# Reading a nanobody's interface with a PepSY domain protein

The starting design is a 113-residue nanobody that sits against the strands and neighbouring loops of a PepSY domain-containing protein from Lachnospiraceae. Every structure and binding effect described here is a computer prediction, with nothing measured.

Target sequence: MKRNKKRYLTGVLLLILATFIYIEAQPYEVVSSSVFSSSDLTETRLYVIMNTLLPAEEASFAKNVISDYQKINGPRGKASYELRLYRTEVHYKLHIEYTVIVCDADGQVL

Starting nanobody: QVQLVESGGGLVQPGRSLRLSCAASGYTFKFNRMAWYRQAPGKQRELVASIYVNGRSYYADSVKGRFTISRDNGKNTVYLQMNSLKPEDTAVYYCNVGMREYWGQGTQVTVSS

Predicted starting complex, target first:
């Protein structure tokens, strides 16, 4: 009786640990973007799945995301970025934001 | 739910000043961006000015030097000081929080002799 309950609880703990390791192994993902242009200012909203449950340096993370994004899309004069951060894909699908951070094109927090 | 309450619009003579206010409730300052837009009859809504929590701001060329955007982060309130008003500033002014996400109902500003 109690030995089978201990094996069940151990199995659940191992599954939780495996799920955690899988999430932490995934790179971040930009799942959507919206671009809003004014005369000389381009404002971009990015929806980002961080794929981490560990504490994060939001400013450093945002700077990396913006740098990577601009390699593909390039800067266009004055720019700002609103990053909507989600811990995991499940949080994104459930609309559970981790935080929102707004930066300029150099990744400086505004 | 985010709610935006605008005030300060009215009718003024050219060369005069108005101060618009917009109080946001339900919005946290970590979403950061507050802005004023305006829409004149027959024209598209345009960005007038925006401000971030650190105080950095942007102005449309047509209002630079005449309009000043400011914010009180403790009150989640954004202001637009409009000096040297011209008839071409006549429009409905809309408060915006986020990047075009939440909008107030608008306040009419009319500059006329």
């Amino acid at each position: 009786m109690k030995r089978n309950k201990k094996r069940y609880l151990t199995g659940v703990l191992l599954l939780i640990l495996a799920t955690f390791i899988y999430i932490e192994a995934q790179p971040y993902e930009v799942v959507s973007s919206s671009v809003f242009s004014s005369s000389d200012l381009t404002e971009t909203r990015l929806y980002v799945i961080m794929n981490t449950l560990l504490p994060a340096e939001e400013a450093s993370f945002a700077k990396n995301v913006i740098s990577d994004y601009q390699k593909i899309n390039g800067p266009r004069g004055k720019a700002s970025y609103e990053l909507r951060l989600y811990r995991t894909e499940v949080h994104y699908k459930l609309h559970i934001e981790y935080t929102v951070i707004v930066c300029d094109a150099d990744g400086q927090v505004l | 739910q985010v709610q935006l309450v605008e005030s300060g619009g009215g009718l003024v003579q050219p060369g005069r000043s108005l101060r618009l206010s917009c109080a946001a409730s339900g919005y946290t300052f970590k979403f950061n961006r507050m802005a004023w837009y305006r829409q004149a009859p027959g024209k598209q809504r345009e960005l007038v000015a925006s401000i971030y929590v650190n105080g950095r701001s942007y102005y449309a060329d047509s209002v630079k030097g005449r309009f000043t955007i400011s914010r009180d982060n403790g009150k989640n309130t954004v202001y637009l000081q409009m000096n040297s008003l011209k008839p071409e500033d006549t429009a409905v002014y809309y408060c915006n929080v986020g990047m075009r996400e939440y909008w107030g109902q608008g306040t009419q500003v009319t500059v006329s002799s």

Residues are numbered sequentially along each chain, without an antibody numbering scheme.

All three of the binder's variable loops, the CDRs, meet the target. In CDR1, Arg33 forms a salt bridge with target Glu43. In CDR2, Tyr52 lies against target Val102 and Leu110, and Tyr58 against target Leu41. In CDR3, Met99 reaches across target Phe36, Glu43 and Glu82, Arg100 hydrogen-bonds to the backbone of target Ser37, and Glu101 pairs with target Arg84.

Each variant is built from, and compared with, the best design so far: the parent. Substitutions always refer to the binder.

## Asn32 to Phe and Asn54 to Arg

What do Asn32 to Phe and Asn54 to Arg do to binding? They impair it, in the prediction, so the parent stays. Position 32 in CDR1 trades target Val102 for Arg84 and Val100. Arg54 in CDR2 adds backbone hydrogen bonds with target Val109 and Leu110, while binder Arg33 loses its packing against target Glu43. The new contacts bring no net benefit, and neither substitution can be blamed alone.

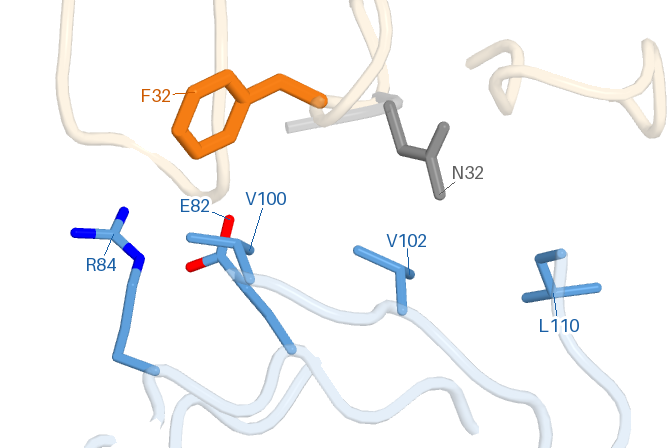
Asn32 to Phe, with the old side chain in gray, the new one in orange, and target residues including Arg84, Val100 and Val102 in blue. Throughout, dashed lines are the polar contacts of just the one model drawn; the text goes by what most predictions agree on, which may be fewer bonds.

## Tyr52 to Val

Does the nanobody bind better with Tyr52 to Val? No, it is predicted to bind far worse. The tyrosine hydrogen-bonds to target Ser80 and covers Val102 and Leu110. Valine has no hydroxyl and much less reach, which may be why the variant finds no reliable docking position.

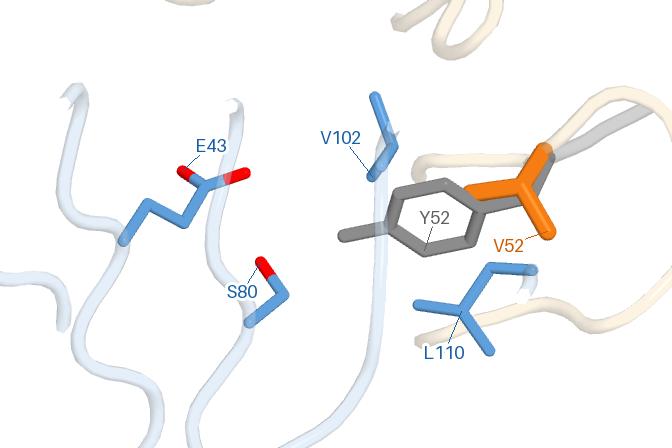
Tyr52 to Val, laid onto the parent's pose, near target Ser80, Val102 and Leu110.

## Arg33 to Asn and Tyr58 to Asn

Do Arg33 to Asn and Tyr58 to Asn favour or disfavour binding? They strongly disfavour it in the model, which cannot place the variant with confidence. The pair removes both the charge that meets target Glu43 and the ring that rests on target Leu41. Either loss could be responsible.

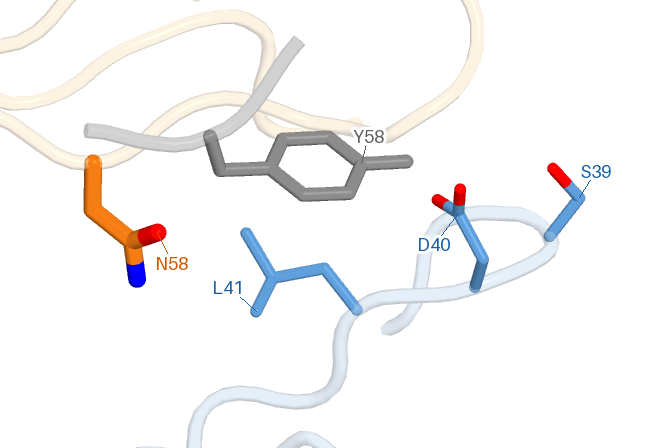
Tyr58 to Asn beside target Ser39, Asp40 and Leu41.

## Met99 to Val

Which way does Met99 to Val shift affinity? Neither way: predicted affinity is about the same, and methionine stays. Valine gives up target Ser80, Tyr81 and Glu82, but keeps Phe36, Glu43 and the backbone hydrogen bond to Arg45. Methionine's long reach therefore seems dispensable.

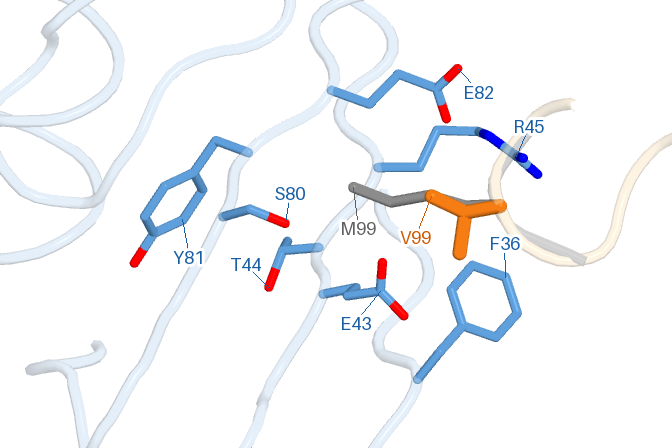
Met99 to Val among target Phe36, Glu43, Arg45 and Glu82.

## Tyr52 to Asp

Does Tyr52 to Asp strengthen, weaken or preserve binding? It weakens it greatly, by this estimate, leaving no convincing pose. A short, charged side chain is probably a poor replacement for a ring that covers the nonpolar target residues Val102 and Leu110.

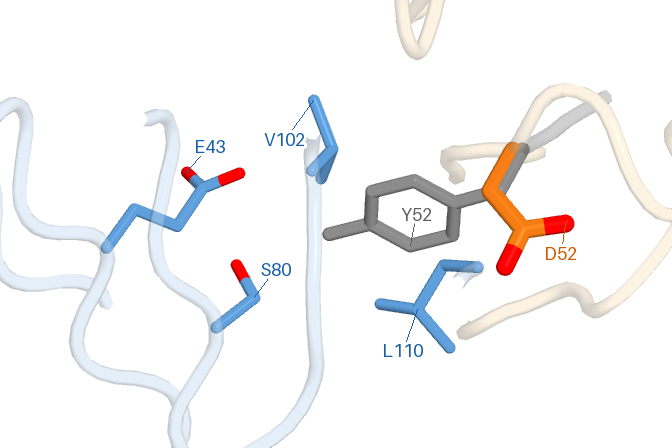
Tyr52 to Asp, laid onto the parent's pose, near target Glu43, Ser80, Val102 and Leu110.

## Gly98 to Glu

How does binding fare with Gly98 to Glu? It is essentially unchanged in the prediction, so glycine stays. The glycine only grazes target Glu82, and the glutamate only grazes target Arg45. Framework Asp61 picks up contacts with target Asp40, to no evident benefit.

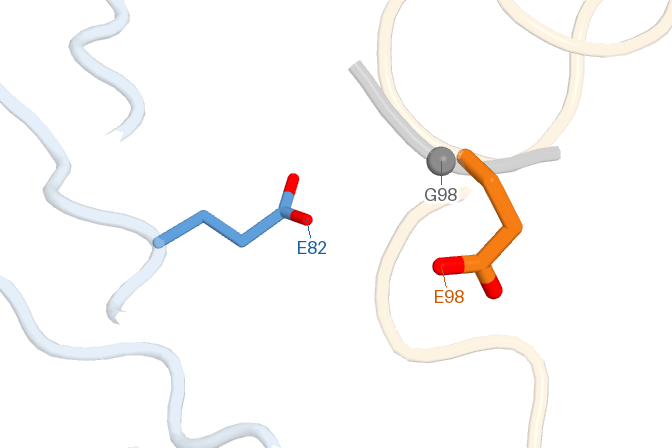
Gly98 to Glu near target Glu82.

## Tyr58 to Glu

Is Tyr58 to Glu a better binder? No, it is predicted to be far worse, and its placement becomes uncertain. Glutamate removes the aromatic surface lying against target Leu41 and brings negative charge near target Asp40. Both plausibly hurt.

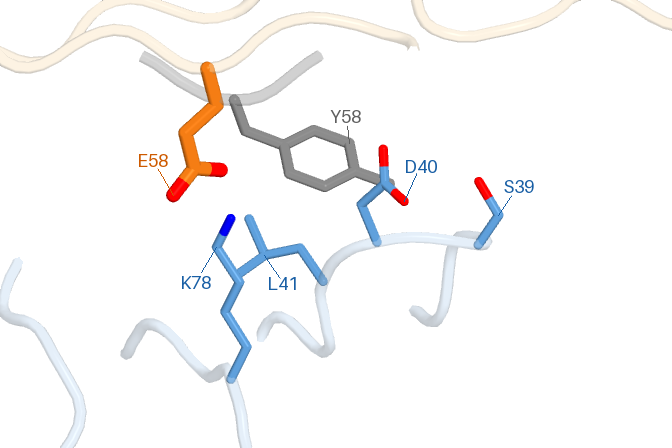
Tyr58 to Glu near target Asp40, Leu41 and Lys78.

## Met99 to Ile

Does Met99 to Ile help or hinder binding? It helps, according to the model, and this variant becomes the parent. Isoleucine keeps target Phe36, Glu43 and the backbone hydrogen bond to Arg45, and, unlike valine, still reaches Glu82. A branched side chain one carbon larger than valine may fit this spot more snugly. The like-charge encounter between binder Asp61 and target Asp40 also eases in this model.

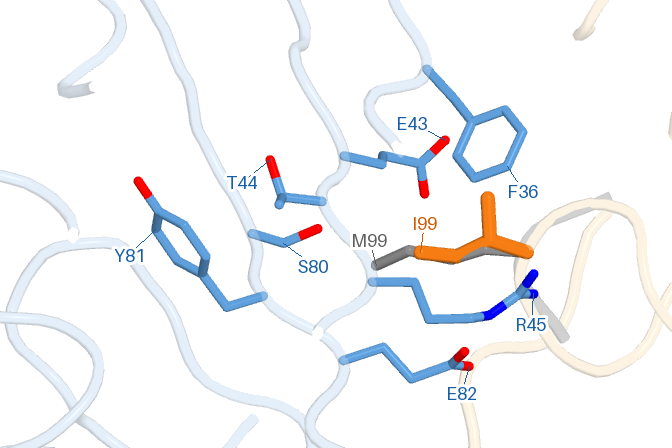
Met99 to Ile among target Phe36, Glu43, Arg45 and Glu82.

## Asn32 to Pro and Arg56 to Ser

Where does affinity go with Asn32 to Pro and Arg56 to Ser? Upward, in the prediction, and both are carried forward. Asn32 only brushes the target in the parent, whereas proline settles against target Val100 and Val102, a natural match for its nonpolar ring. Ser56 in CDR2 gives up arginine's salt bridge with target Asp104 and most of its contact with Leu110. That bridge appears expendable, though the credit belongs to the pair.

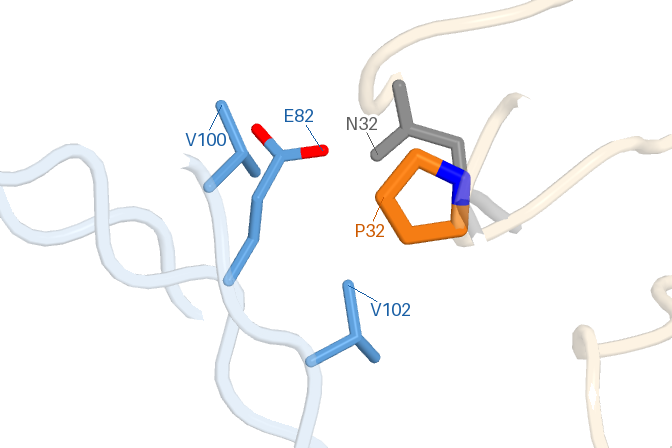
Asn32 to Pro beside target Glu82, Val100 and Val102.

## Gly98 to His and Arg100 to Gly

Is binding strengthened, weakened or preserved by Gly98 to His and Arg100 to Gly? Weakened, by this estimate. Histidine remains as marginal a contact as the glycine it replaces. At binder position 100, glycine loses the hydrogen bonds to target Ser37 and Ser38 and scarcely meets Phe36. That looks the likelier cause, although the substitutions are not tested separately.

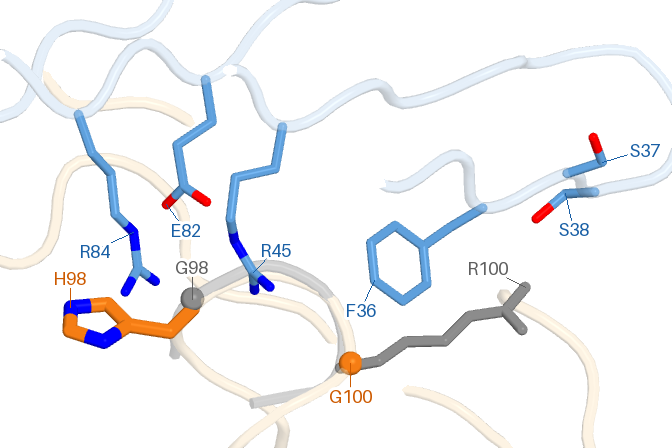
Arg100 to Gly and Gly98 to His, with target Phe36, Ser37, Ser38, Arg45 and Glu82.

## Glu101 to Asn

What is the effect of Glu101 to Asn? Predicted binding is severely impaired. Asparagine escapes the like charge of target Glu82 and hydrogen-bonds to Arg45, but forfeits the salt bridge with Arg84. Binder Arg100 and Tyr58 lose hydrogen bonds too, suggesting that the bridge helps hold the wider interface in place.

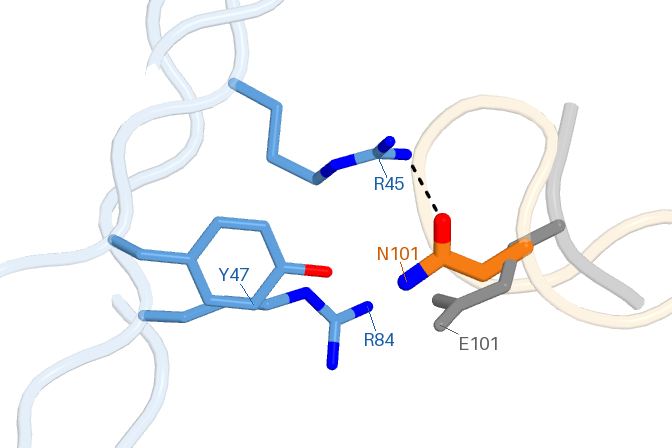
Glu101 to Asn near target Arg45, Tyr47 and Arg84.

## Tyr58 to Asp

Does the nanobody bind better with Tyr58 to Asp? No, far worse, the model says. In this parent, the tyrosine hydrogen-bonds to target Asp40 and the Ser38 backbone while resting on Leu41 and Lys78. Aspartate still touches Leu41 and gains a salt bridge with Lys78, but loses both hydrogen bonds. The charge pair apparently cannot replace the ring and its hydroxyl.

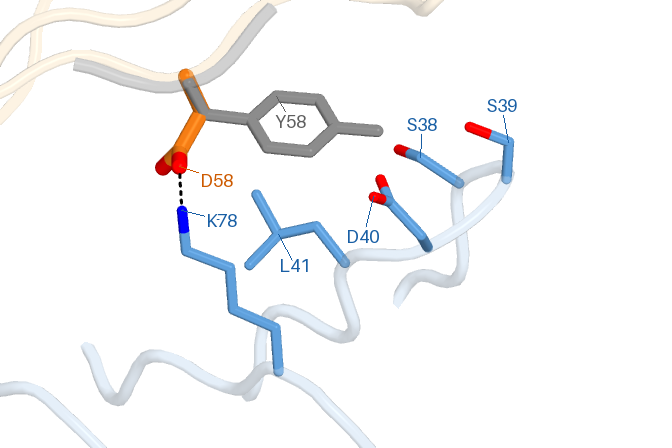
Tyr58 to Asp among target Ser38, Asp40, Leu41 and Lys78.

## Phe29 to Arg and Val53 to Leu

Do Phe29 to Arg and Val53 to Leu favour or disfavour binding? They are predicted to favour it, and both join the parent. Phe29 in CDR1 has no steady contact, while arginine hydrogen-bonds to the backbone of target Tyr98. Position 53 in CDR2 only skims target Leu110, before and after. The new hydrogen bond is a plausible explanation, but leucine's share is unknown.

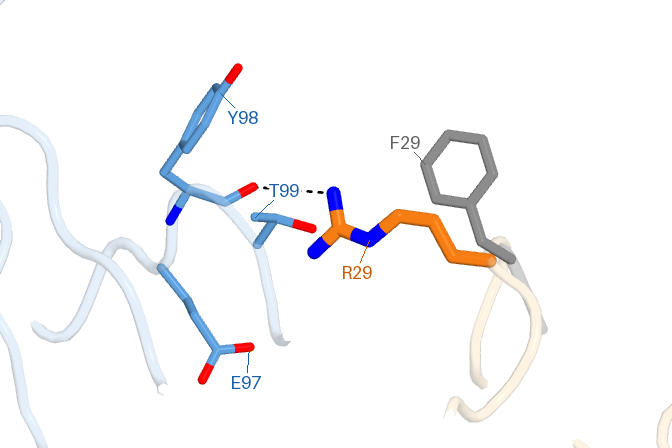
Phe29 to Arg beside target Glu97, Tyr98 and Thr99.

## Arg33 to Pro and Arg100 to Ser

In which direction do Arg33 to Pro and Arg100 to Ser move affinity? Sharply downward, as computed. Pro33 touches target Val102 but cannot keep the salt bridge with Glu43, and binder Pro32 loses both target valines. Ser100 retains target Phe36 without the hydrogen bonds to Ser37 and Ser38. A new bridge from binder Arg29 to target Glu97 does not appear to compensate.

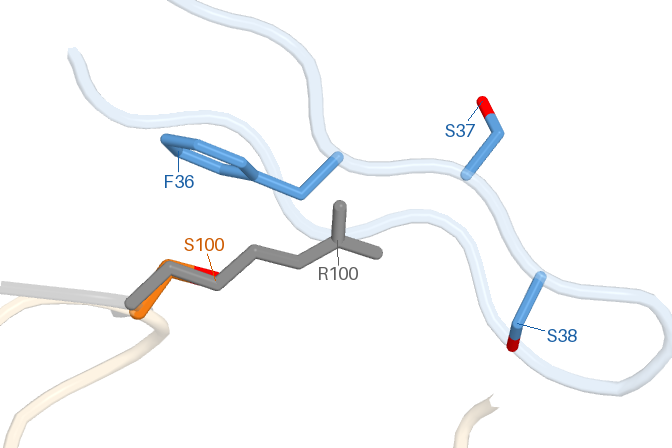
Arg100 to Ser beside target Phe36, Ser37 and Ser38.

## Gly98 to Ala and Ile99 to Asp

Do Gly98 to Ala and Ile99 to Asp strengthen, weaken or preserve binding? They weaken it drastically, by this estimate, and no dependable pose emerges. Binder position 98 has already tolerated glutamate, so suspicion falls on Asp99. It would put negative charge where isoleucine nestles against target Phe36, Glu43 and Glu82.

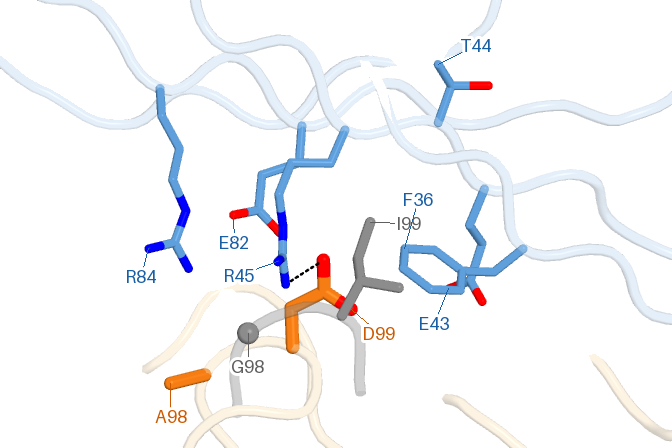
Ile99 to Asp and Gly98 to Ala near target Phe36, Glu43, Arg45 and Glu82.

## Tyr27 to Gly

What does Tyr27 to Gly do to binding? The prediction is about unchanged, and tyrosine stays. This CDR1 ring makes only glancing contact with target Glu97 and Val100, and glycine makes no lasting contact at all. Even a large side chain seems to matter little this far out.

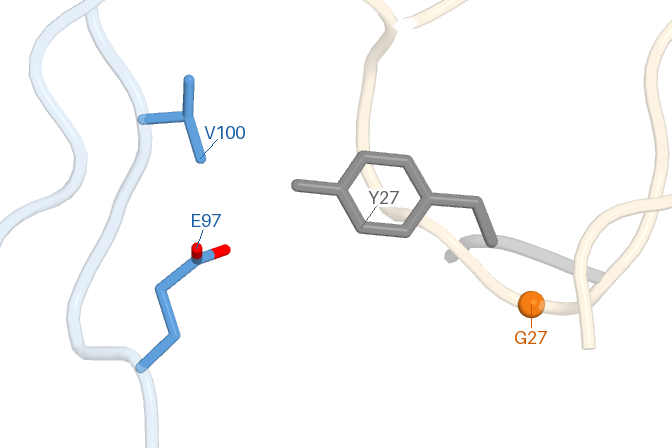
Tyr27 to Gly near target Glu97 and Val100.

## Tyr52 to Leu

Is binding better with Tyr52 to Leu? No, it is expected to be far worse. Leucine touches target Val102 and Leu110 just as tyrosine does, so the local contacts do not explain the drop. Elsewhere, binder Arg100 loses its hydrogen bonds to target Ser37 and Ser38, and Tyr58 leaves target Lys78. Tyrosine's shape may help seat the whole nanobody.

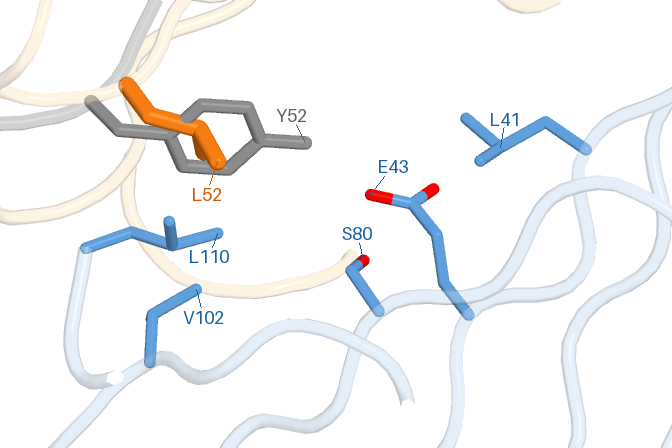
Tyr52 to Leu near target Glu43, Ser80, Val102 and Leu110.

## Ile99 to Arg

Does Ile99 to Arg work for or against binding? Heavily against it in the model, which settles on no trustworthy pose. Although target Glu43 and Glu82 offer opposite charges, arginine is probably too long and polar for the space isoleucine fills, and target Arg45 is close by.

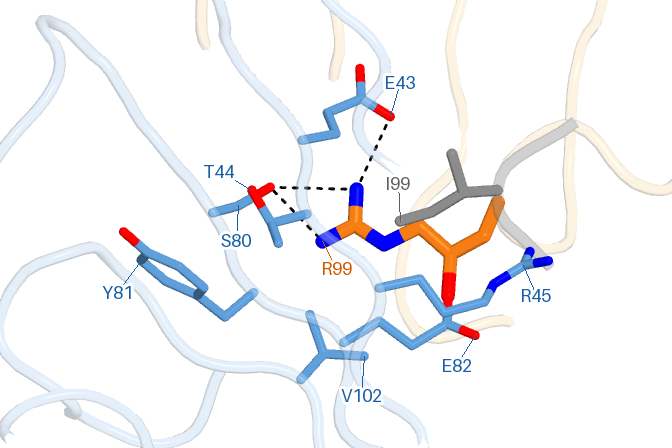
Ile99 to Arg among target Glu43, Arg45, Ser80 and Glu82.

## Tyr52 to Phe and Ile99 to Ala

Which way do Tyr52 to Phe and Ile99 to Ala push affinity? Steeply down, in the prediction. Phenylalanine keeps target Val102 and Leu110 and also touches Ser80. Alanine holds on to target Phe36 and the backbone bond to Arg45, but loses Glu43 and Glu82. An underfilled site at binder position 99 is a reasonable reading, though the missing tyrosine hydroxyl could also matter.

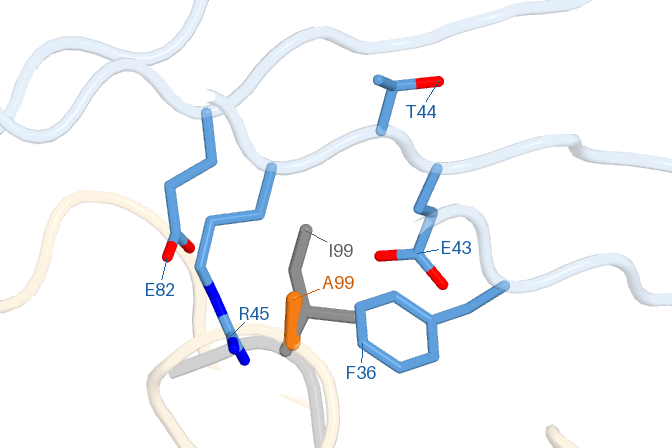
Ile99 to Ala among target Phe36, Glu43, Arg45 and Glu82.

## What this target wants from a binder

The best design carries Phe29 to Arg, Asn32 to Pro, Val53 to Leu, Arg56 to Ser and Met99 to Ile. It is predicted to bind far better than the starting design, with a confidently modelled interface.

Final nanobody: QVQLVESGGGLVQPGRSLRLSCAASGYTRKFPRMAWYRQAPGKQRELVASIYLNGSSYYADSVKGRFTISRDNGKNTVYLQMNSLKPEDTAVYYCNVGIREYWGQGTQVTVSS

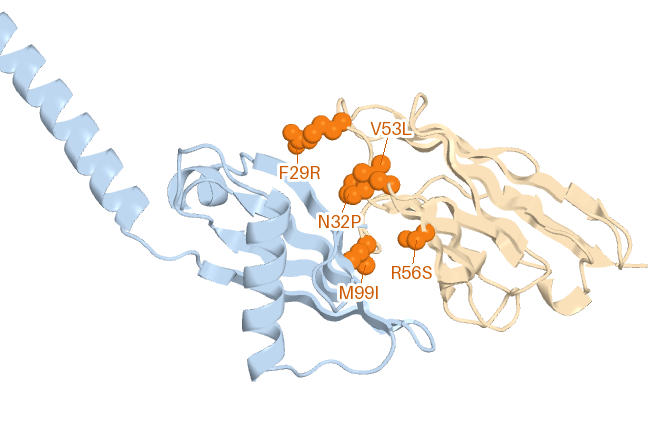
The final complex, with the target in pale blue, the binder in pale orange and side chains that differ from the start as orange spheres.

The predictions favour tyrosine at binder position 52, over target Val102 and Leu110, and at 58, against target Leu41 and Lys78. Position 99 prefers a medium-sized nonpolar side chain next to target Phe36, with isoleucine the best of those tried. Position 101 does better with glutamate, facing target Arg84, than with asparagine.

Binder Arg33, paired with target Glu43, and Arg100, bonded to target Ser37 and Ser38, also look worth keeping, though each is only changed alongside another residue. The same caution applies to Pro32 on the target's valines and Arg29 at the backbone of target Tyr98, which arrive in favourable pairs. Binder positions 27 and 98 appear more forgiving.

The predictions argue against smaller or acidic replacements for the tyrosines at 52 and 58, and against charge at 99, even where a nearby target residue seems to invite a salt bridge.